# Nanobody substitutions against a pentapeptide repeat protein from Nostoc

The target was a pentapeptide repeat-containing protein from Nostoc, possibly a single domain of it: MQGAIFINADLQYTYFCEANLQDAVLFEANLKYTYFSRSNLQGADLHGAELEKAELQEANLSRANMQRIILNKANLLLANLSDINLQEAQLRNTNLQGANLQRADMQNADLYEANLKNADLRTANLQRTSLVYAKLQGADLTGVQNLEIYQIEMAFGDRTTILPDYLEYPKHWQ

The starting binder was this nanobody: DVQLQESGGGLVQAGGSLRLSCAASGSTLTNGRAGWWRQAPGKEREFVARIANGKQIALADSVKGRFTISIDSAENTLALQMNRLKPEDTAVYYCFAQDGGNYWGQGTQVTVSS

Here is the predicted structure of the unmutated complex.
Amino acid sequence: MQGAIFINADLQYTYFCEANLQDAVLFEANLKYTYFSRSNLQGADLHGAELEKAELQEANLSRANMQRIILNKANLLLANLSDINLQEAQLRNTNLQGANLQRADMQNADLYEANLKNADLRTANLQRTSLVYAKLQGADLTGVQNLEIYQIEMAFGDRTTILPDYLEYPKHWQ
Amino acid sequence: DVQLQESGGGLVQAGGSLRLSCAASGSTLTNGRAGWWRQAPGKEREFVARIANGKQIALADSVKGRFTISIDSAENTLALQMNRLKPEDTAVYYCFAQDGGNYWGQGTQVTVSS
Repeated sequence: MQGAIFINADLQYTYFCEANLQDAVLFEANLKYTYFSRSNLQGADLHGAELEKAELQEANLSRANMQRIILNKANLLLANLSDINLQEAQLRNTNLQGANLQRADMQNADLYEANLKNADLRTANLQRTSLVYAKLQGADLTGVQNLEIYQIEMAFGDRTTILPDYLEYPKHWQ
Repeated sequence: DVQLQESGGGLVQAGGSLRLSCAASGSTLTNGRAGWWRQAPGKEREFVARIANGKQIALADSVKGRFTISIDSAENTLALQMNRLKPEDTAVYYCFAQDGGNYWGQGTQVTVSS
């Protein structure tokens, strides 16, 4: 299924576990409740797709285009999201525990109540990213770009969270 | 290029101890992020412990006070000392390293009998 084309397709509840979907064209597809665990979506074009409650545990999404994607309540536990385009993505209540988000472009993304515990966000771009009530314990934000203190004041972090050198820890983080 | 090999799993009675070891090649463990995740039957893989840059430690709430994570830099090995083990700790334990990419060992079984 490498390079497969599913533009605007209705693929709800479809099983793609362990599938090779490298470079697949899935933009604007309806992928709610789809099963992608351990799939290869490397370089796939998913912009504007709907993946609410999709199962993406351990999927490889490196270098994918997920601009304006809807991932609310999806499970991305341990997913590889390195070098991904997540600009303007909706990621509310998404499970991103342990995910690799190195170098991700997350400008204007909405991570309200997202679980980022132990996620690797090194050198990601977080300009205007909403992190309200996001869980950041153990997350690594070394070298993140364009992060301002107001973005993390309402997040749940602590001394296990690694902040970029230019930010001080919020005083209520223990 | 990075390879991880776990050892030290086994069967132990509740209240006992085990020490897991993870030998690394192709990466220096003190230069990145390394740790342990575990997976019980029928459950998702869950976080256990992580050490970053050789010294910044995070532990899951369920194991705080019982488990200790460390690196032996001379041997380039990651260790997990597991004390006061409970049946709920029964799982396959996976070593991981994050140094440019994500690398996983094959896992070692820990079984805690009641």

The site lay across the target's loops, running from L77 and L78, past N118, D120, R122 and D140, to T160, I162 and Y169. The nanobody's framework covered the leucines with W37, R45 and W104, while CDR1 met the charged middle, CDR3 lay beside target N100, and CDR2 reached the far end. Numbering is sequential along each chain and follows no antibody scheme.

Every structure and every gain or loss in binding described here came from computation, and none was checked by experiment. Each candidate was made from the best design so far.

1. The first candidate was A52->Y/Q98->H. In CDR2, A52 had only grazed target I162, and in CDR3, Q98 had brushed target G98, D120 and R122. The pair was predicted to be strongly deleterious and was dropped. The nanobody could not be placed reliably on the target, so there were no new contacts to read. Tyrosine may have been too large for its position, but either substitution could have been responsible.

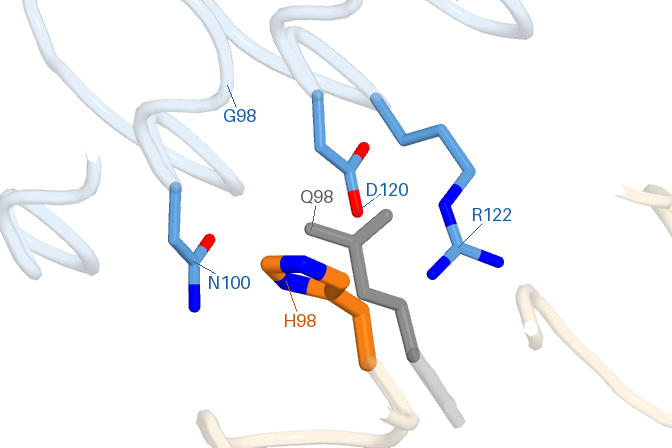
Q98->H is shown with the old side chain in gray, the new one in orange, and target G98, N100, D120 and R122 in blue. Dashes in these pictures mark polar contacts in a single prediction; the description keeps to bonds found in a majority of the models.

2. Next came R33->V/G100->N. R33, in CDR1, had hydrogen-bonded to the backbone of target N118, rested against D120 and D140, and formed a salt bridge with D140. Binder G100, in CDR3, had scarcely reached target Q102. Predicted binding was greatly reduced, and the starting design stayed. No trustworthy complex emerged. Valine cannot offer an aspartate a charge or a side-chain hydrogen bond, which may explain the loss, although the glycine changed too.

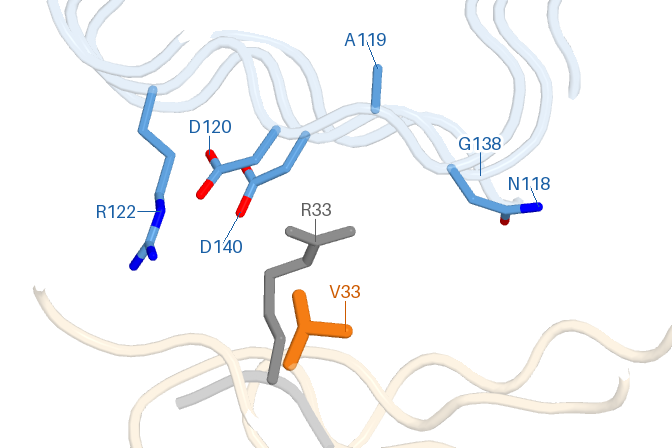
R33->V is shown among target N118, D120, R122 and D140.

3. R33->P changed the same arginine alone, replacing the side chain that had engaged target N118, D120 and D140. This candidate was expected to be a much weaker binder and was set aside. Its position on the target was uncertain. Proline both removes a polar side chain and restricts the backbone, so lost contacts or a distorted CDR1 could have been the cause.

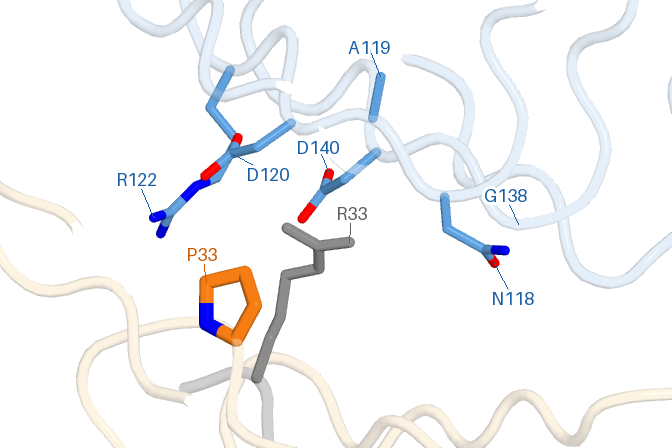
R33->P is shown beside target N118, D120, R122 and D140.

4. Q56->R altered a CDR2 glutamine that had leaned on target I162. The substitution was predicted to be beneficial, and this became the best design so far. R56 kept the I162 contact and added hydrogen bonds to target Y169 and the backbone of target R159. Elsewhere, binder R33 settled against target R122. Arginine probably suited this spot because its long stem could lie along the isoleucine while its tip reached further hydrogen-bond acceptors.

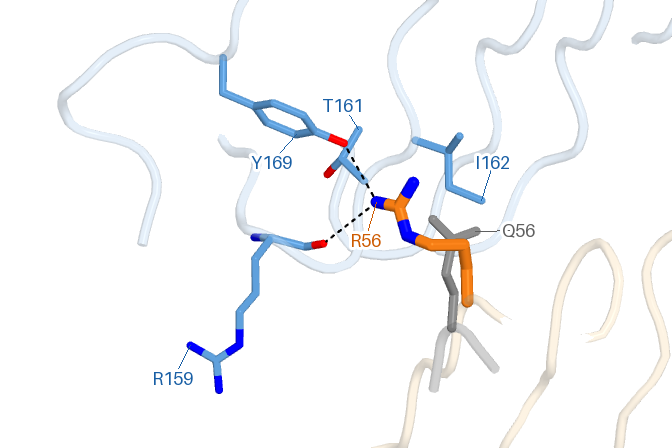
Q56->R is shown with target R159, T161, I162 and Y169.

5. With R56 carried forward, A58->Y replaced a CDR2 alanine that had sat against target T160. It was expected to hurt badly and was not kept. No dependable binding arrangement was found. A methyl group already reached the threonine, so there was plausibly too little room for an aromatic ring.

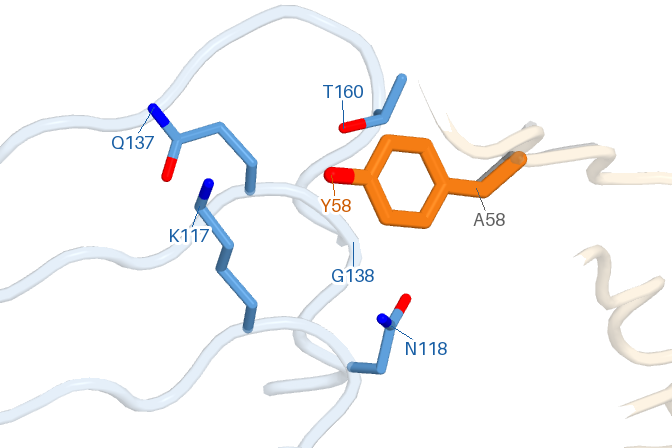
A58->Y is shown near target N118, Q137, G138 and T160.

6. R50->Q/R56->E changed two CDR2 arginines. R50 had hydrogen-bonded to the target backbone at G138 and T160, while R56 had engaged target R159, I162 and Y169. The pair was expected to reduce affinity sharply, so both arginines stayed. The modelled complex was too uncertain to inspect. Backbone carbonyls need hydrogen-bond donors, and glutamine has less reach than arginine while glutamate's side chain cannot donate. That was a likely explanation, but the two effects were not separated.

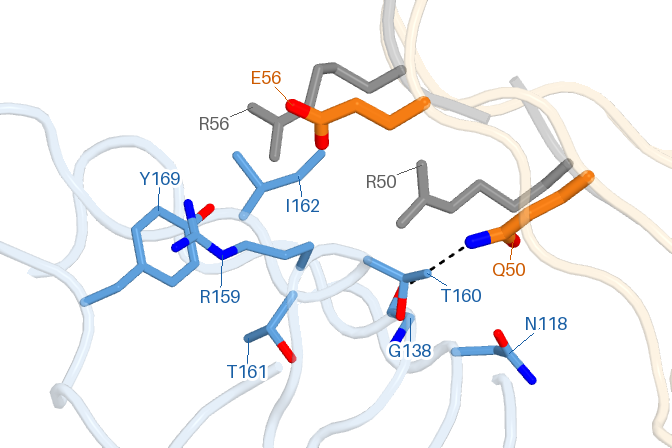
R50->Q/R56->E is shown with target G138, R159, T160, I162 and Y169.

7. Q98->M replaced a glutamine whose backbone, in the best design so far, hydrogen-bonded to target R122. Predicted binding was reduced, and the glutamine was retained. M98 lay against target D120 without that hydrogen bond, and binder N102 lost its contact with target N100. A nonpolar side chain was probably a poor neighbor for the aspartate, covering a charge without pairing with it.

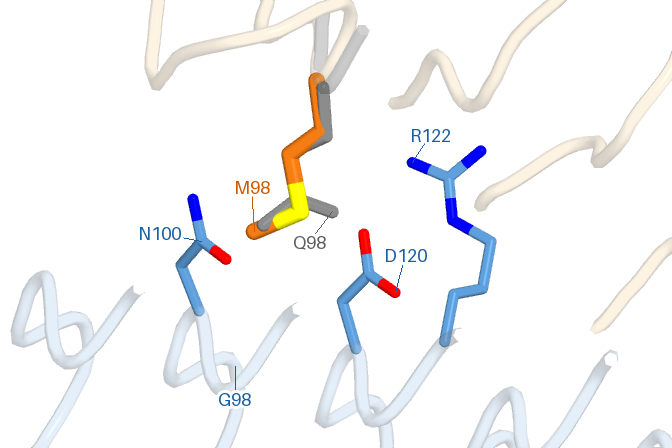
Q98->M is shown beside target G98, N100, D120 and R122.

8. A52->I enlarged the CDR2 alanine that lay just within reach of target D140 and I162. This was predicted to be highly deleterious, and the alanine remained. The candidate had no reliable placement. Light contact need not mean spare room, and a branched side chain may have crowded either the target or the binder's own loop.

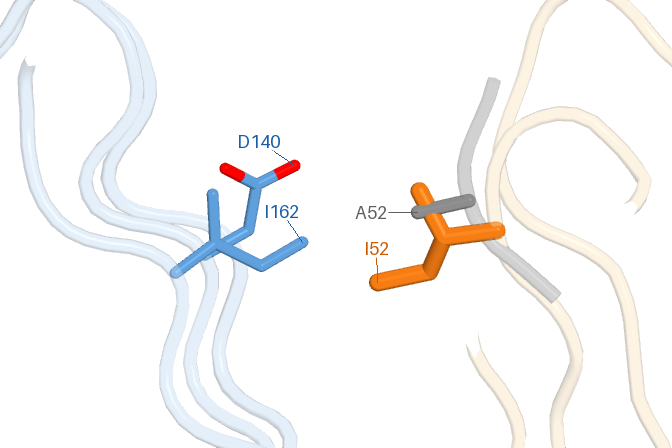
A52->I is shown with target D140 and I162.

9. A58->W put the largest side chain in place of the alanine resting on target T160. The candidate was expected to be a far weaker binder and was discarded. W58 touched target N118, Q137, G138 and T160, but binder R33 lost its salt bridge with target D140 and its contact with target R122. The ring may have wedged the surfaces out of register, gaining local contact at the expense of the overall fit.

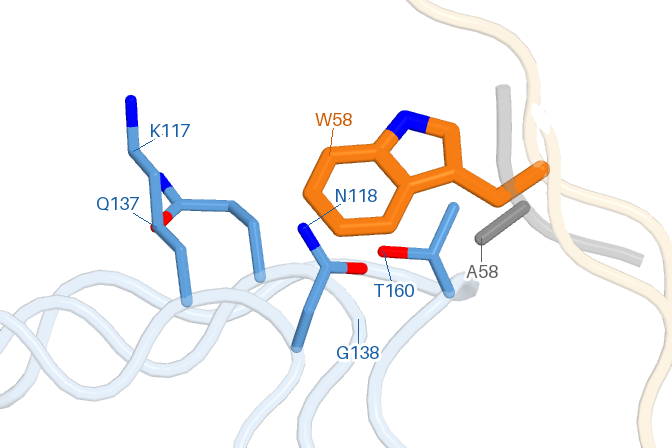
A58->W is shown among target N118, Q137, G138 and T160.

10. R56->Y/A58->T exchanged the arginine that met target R159, I162 and Y169, together with the alanine beside target T160. Predicted binding fell steeply, and neither substitution was kept. No credible complex was available to show why. Tyrosine may have failed to reproduce arginine's hydrogen bonds, threonine may have been too bulky, or both may have contributed.

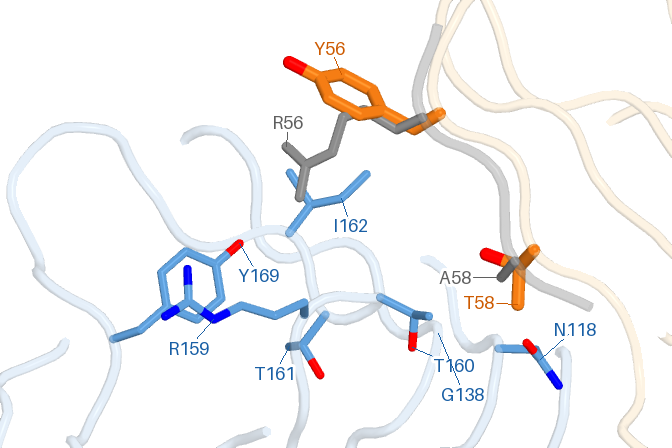
R56->Y/A58->T is shown near target R159, T160, I162 and Y169.

11. A52->P returned to the alanine that skimmed target D140 and I162. It was expected to hurt severely, leaving the best design so far unchanged. The binding geometry was unresolved. Proline may have bent CDR2 and displaced the neighboring R50 and R56. Taken with the isoleucine result, this suggested that A52 mattered more for the loop's fit than for its own faint contacts.

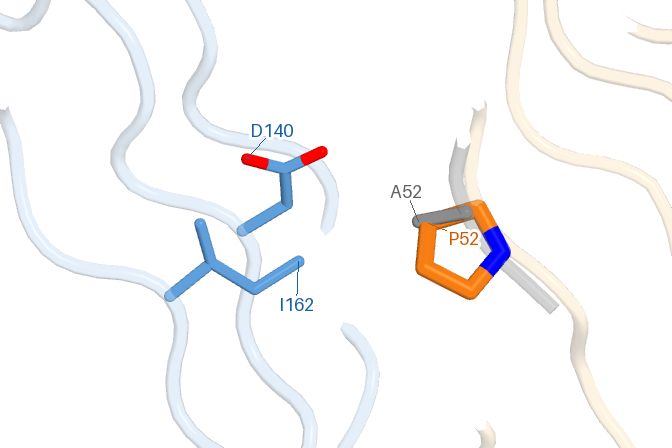
A52->P is shown beside target D140 and I162.

12. In R33->Y/I57->V, the outgoing arginine had bonded to the backbone of target N118, touched D120 and R122, and paired with D140. The CDR2 isoleucine had made only glancing contact with target T160. The combination was expected to reduce affinity greatly and was dropped. Its contacts could not be established. An aromatic ring may have fitted poorly in this charged patch, though a contribution from the valine could not be excluded.

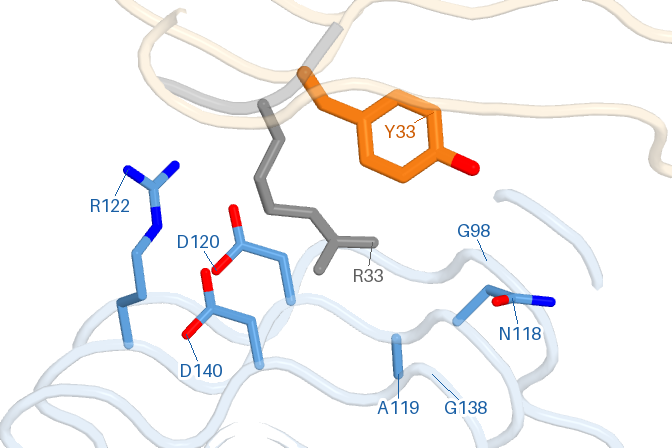
R33->Y is shown with target N118, D120, R122 and D140.

13. G100->A added a methyl group to the CDR3 glycine at the fringe of target N100, Q102 and R103. The substitution was predicted to be roughly neutral and was not carried forward. A100 still brushed target Q102 and R103, and this peripheral position apparently had room for it. Binder R33 gained a hydrogen bond to the backbone of target A119 while losing its R122 contact and D140 salt bridge, changes that may have offset each other.

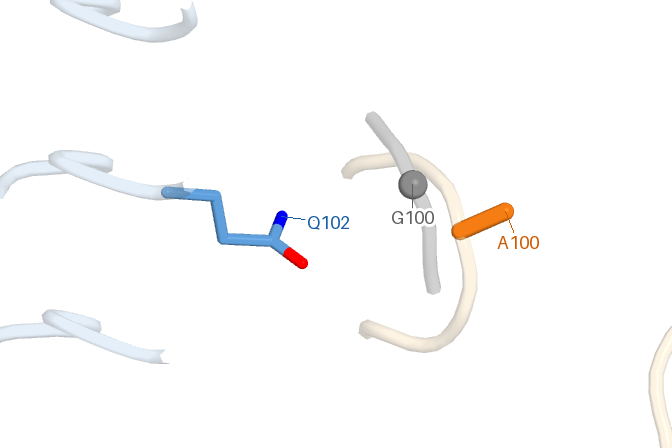
G100->A is shown next to target Q102.

14. Q98->R revisited the CDR3 glutamine whose backbone bonded to target R122. It was expected to enhance affinity, and R98 joined R56 in the best design so far. The new arginine formed a salt bridge with target D120, hydrogen-bonded to the backbone of target G98, and lay against target N100 and D120. Meanwhile, binder N102 no longer rested on target N100, and binder R33 lost its close packing with target D140 and sat near the like charge of R122. A positive hydrogen-bond donor seemed to suit this aspartate and backbone as methionine had not, enough to outweigh those costs.

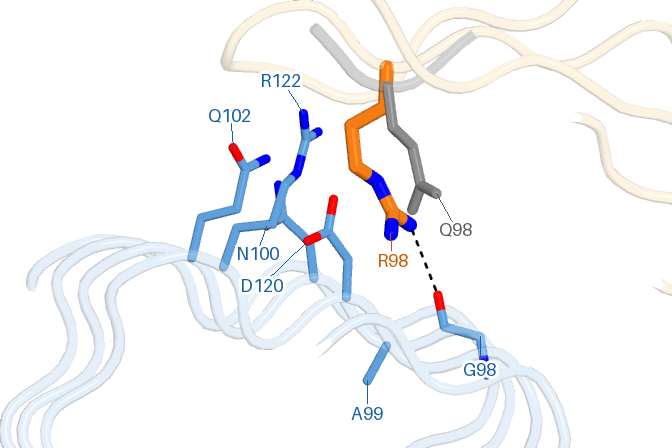
Q98->R is shown among target G98, N100, D120 and R122.

15. R33->N/N53->R changed CDR1 and CDR2 together. R33 had held a salt bridge with target D140 while pressing against the positive target R122, and N53 had made no consistent target contact. Predicted binding was improved, and both substitutions were carried forward. N33 hydrogen-bonded to target D140, while R53 took over the salt bridge and hydrogen-bonded to target T142, though it too lay near R122. Binder W37 gained contact with target Q97. Binder R98 lost its D120 salt bridge but bonded through its backbone to target R122, and binder N102 lost a hydrogen bond to target N100. Engaging D140 from both loops may have been the advantage, but neither substitution was tried alone.

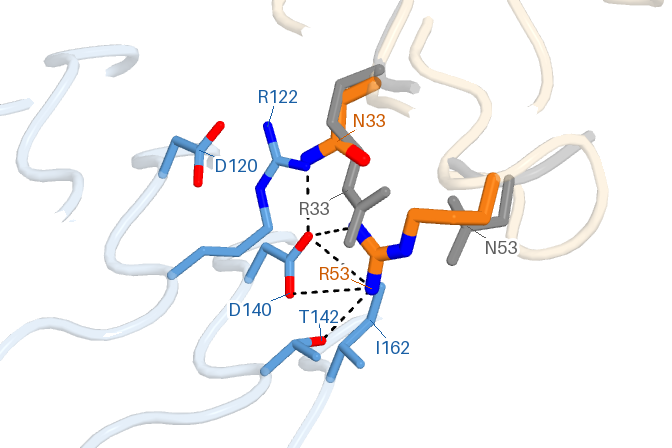
R33->N/N53->R is shown with target R122, D140 and T142.

16. A58->F placed a phenyl ring on the alanine that still abutted target T160. It was predicted to be strongly deleterious and was not kept. F58 maintained the T160 contact, but binder N33 lost its hydrogen bond to target D140, binder R50 lost its bond to the T160 backbone, and binder W37 parted from target Q97. Such scattered losses suggested that the ring shifted the whole nanobody, consistent with the other aromatic residues tried here.

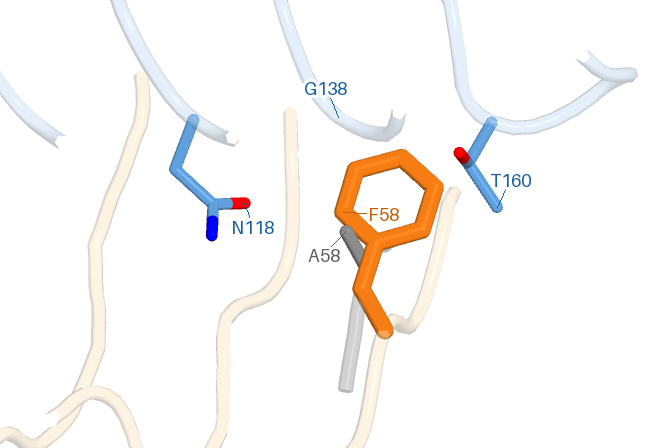
A58->F is shown near target N118, G138 and T160.

The best design overall was candidate 15, carrying R33->N/N53->R/Q56->R/Q98->R. It was expected to be a much stronger binder than the starting nanobody, and its interface was modelled with confidence.

Its sequence was: DVQLQESGGGLVQAGGSLRLSCAASGSTLTNGNAGWWRQAPGKEREFVARIARGKRIALADSVKGRFTISIDSAENTLALQMNRLKPEDTAVYYCFARDGGNYWGQGTQVTVSS

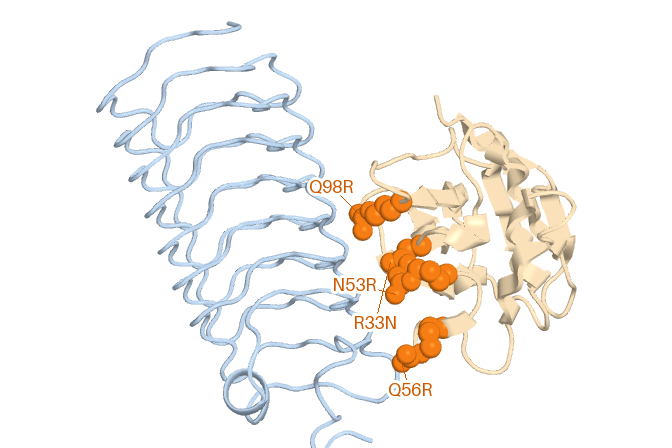
The whole final complex is shown with the target in pale blue, the binder in pale orange, and the side chains that differ from the start as orange spheres.

So what did this target want from a binder? The predictions favored long, positive hydrogen-bond donors placed where they could reach its aspartates and exposed backbone. The clearest cases, each isolated by a single substitution, were binder R56 against target R159, I162 and Y169, and binder R98 against target G98, N100 and D120. They also favored polar partners for target D140, best supplied by binder N33 and R53 together. Binder R50 held the target backbone at G138 and T160, though its contribution was never isolated.

The framework supplied much of the remaining modelled interface. Binder W37, R45 and W104 covered the target's L77 and L78 patch, with R45 also pairing with target E58. Binder E44 hydrogen-bonded to target Q57 and N75, and binder F47 rested on target N118. These positions were never varied, so their preferences remained untested.

Finally, the predictions favored keeping alanine at binder positions 52 and 58, and accepted glycine or alanine at 100. They argued against aromatic rings at 58, isoleucine or proline at 52, proline at 33 and methionine at 98. Less directly, the paired substitutions cautioned against hydrophobic residues at 33 and against giving up the arginines at 50 and 56.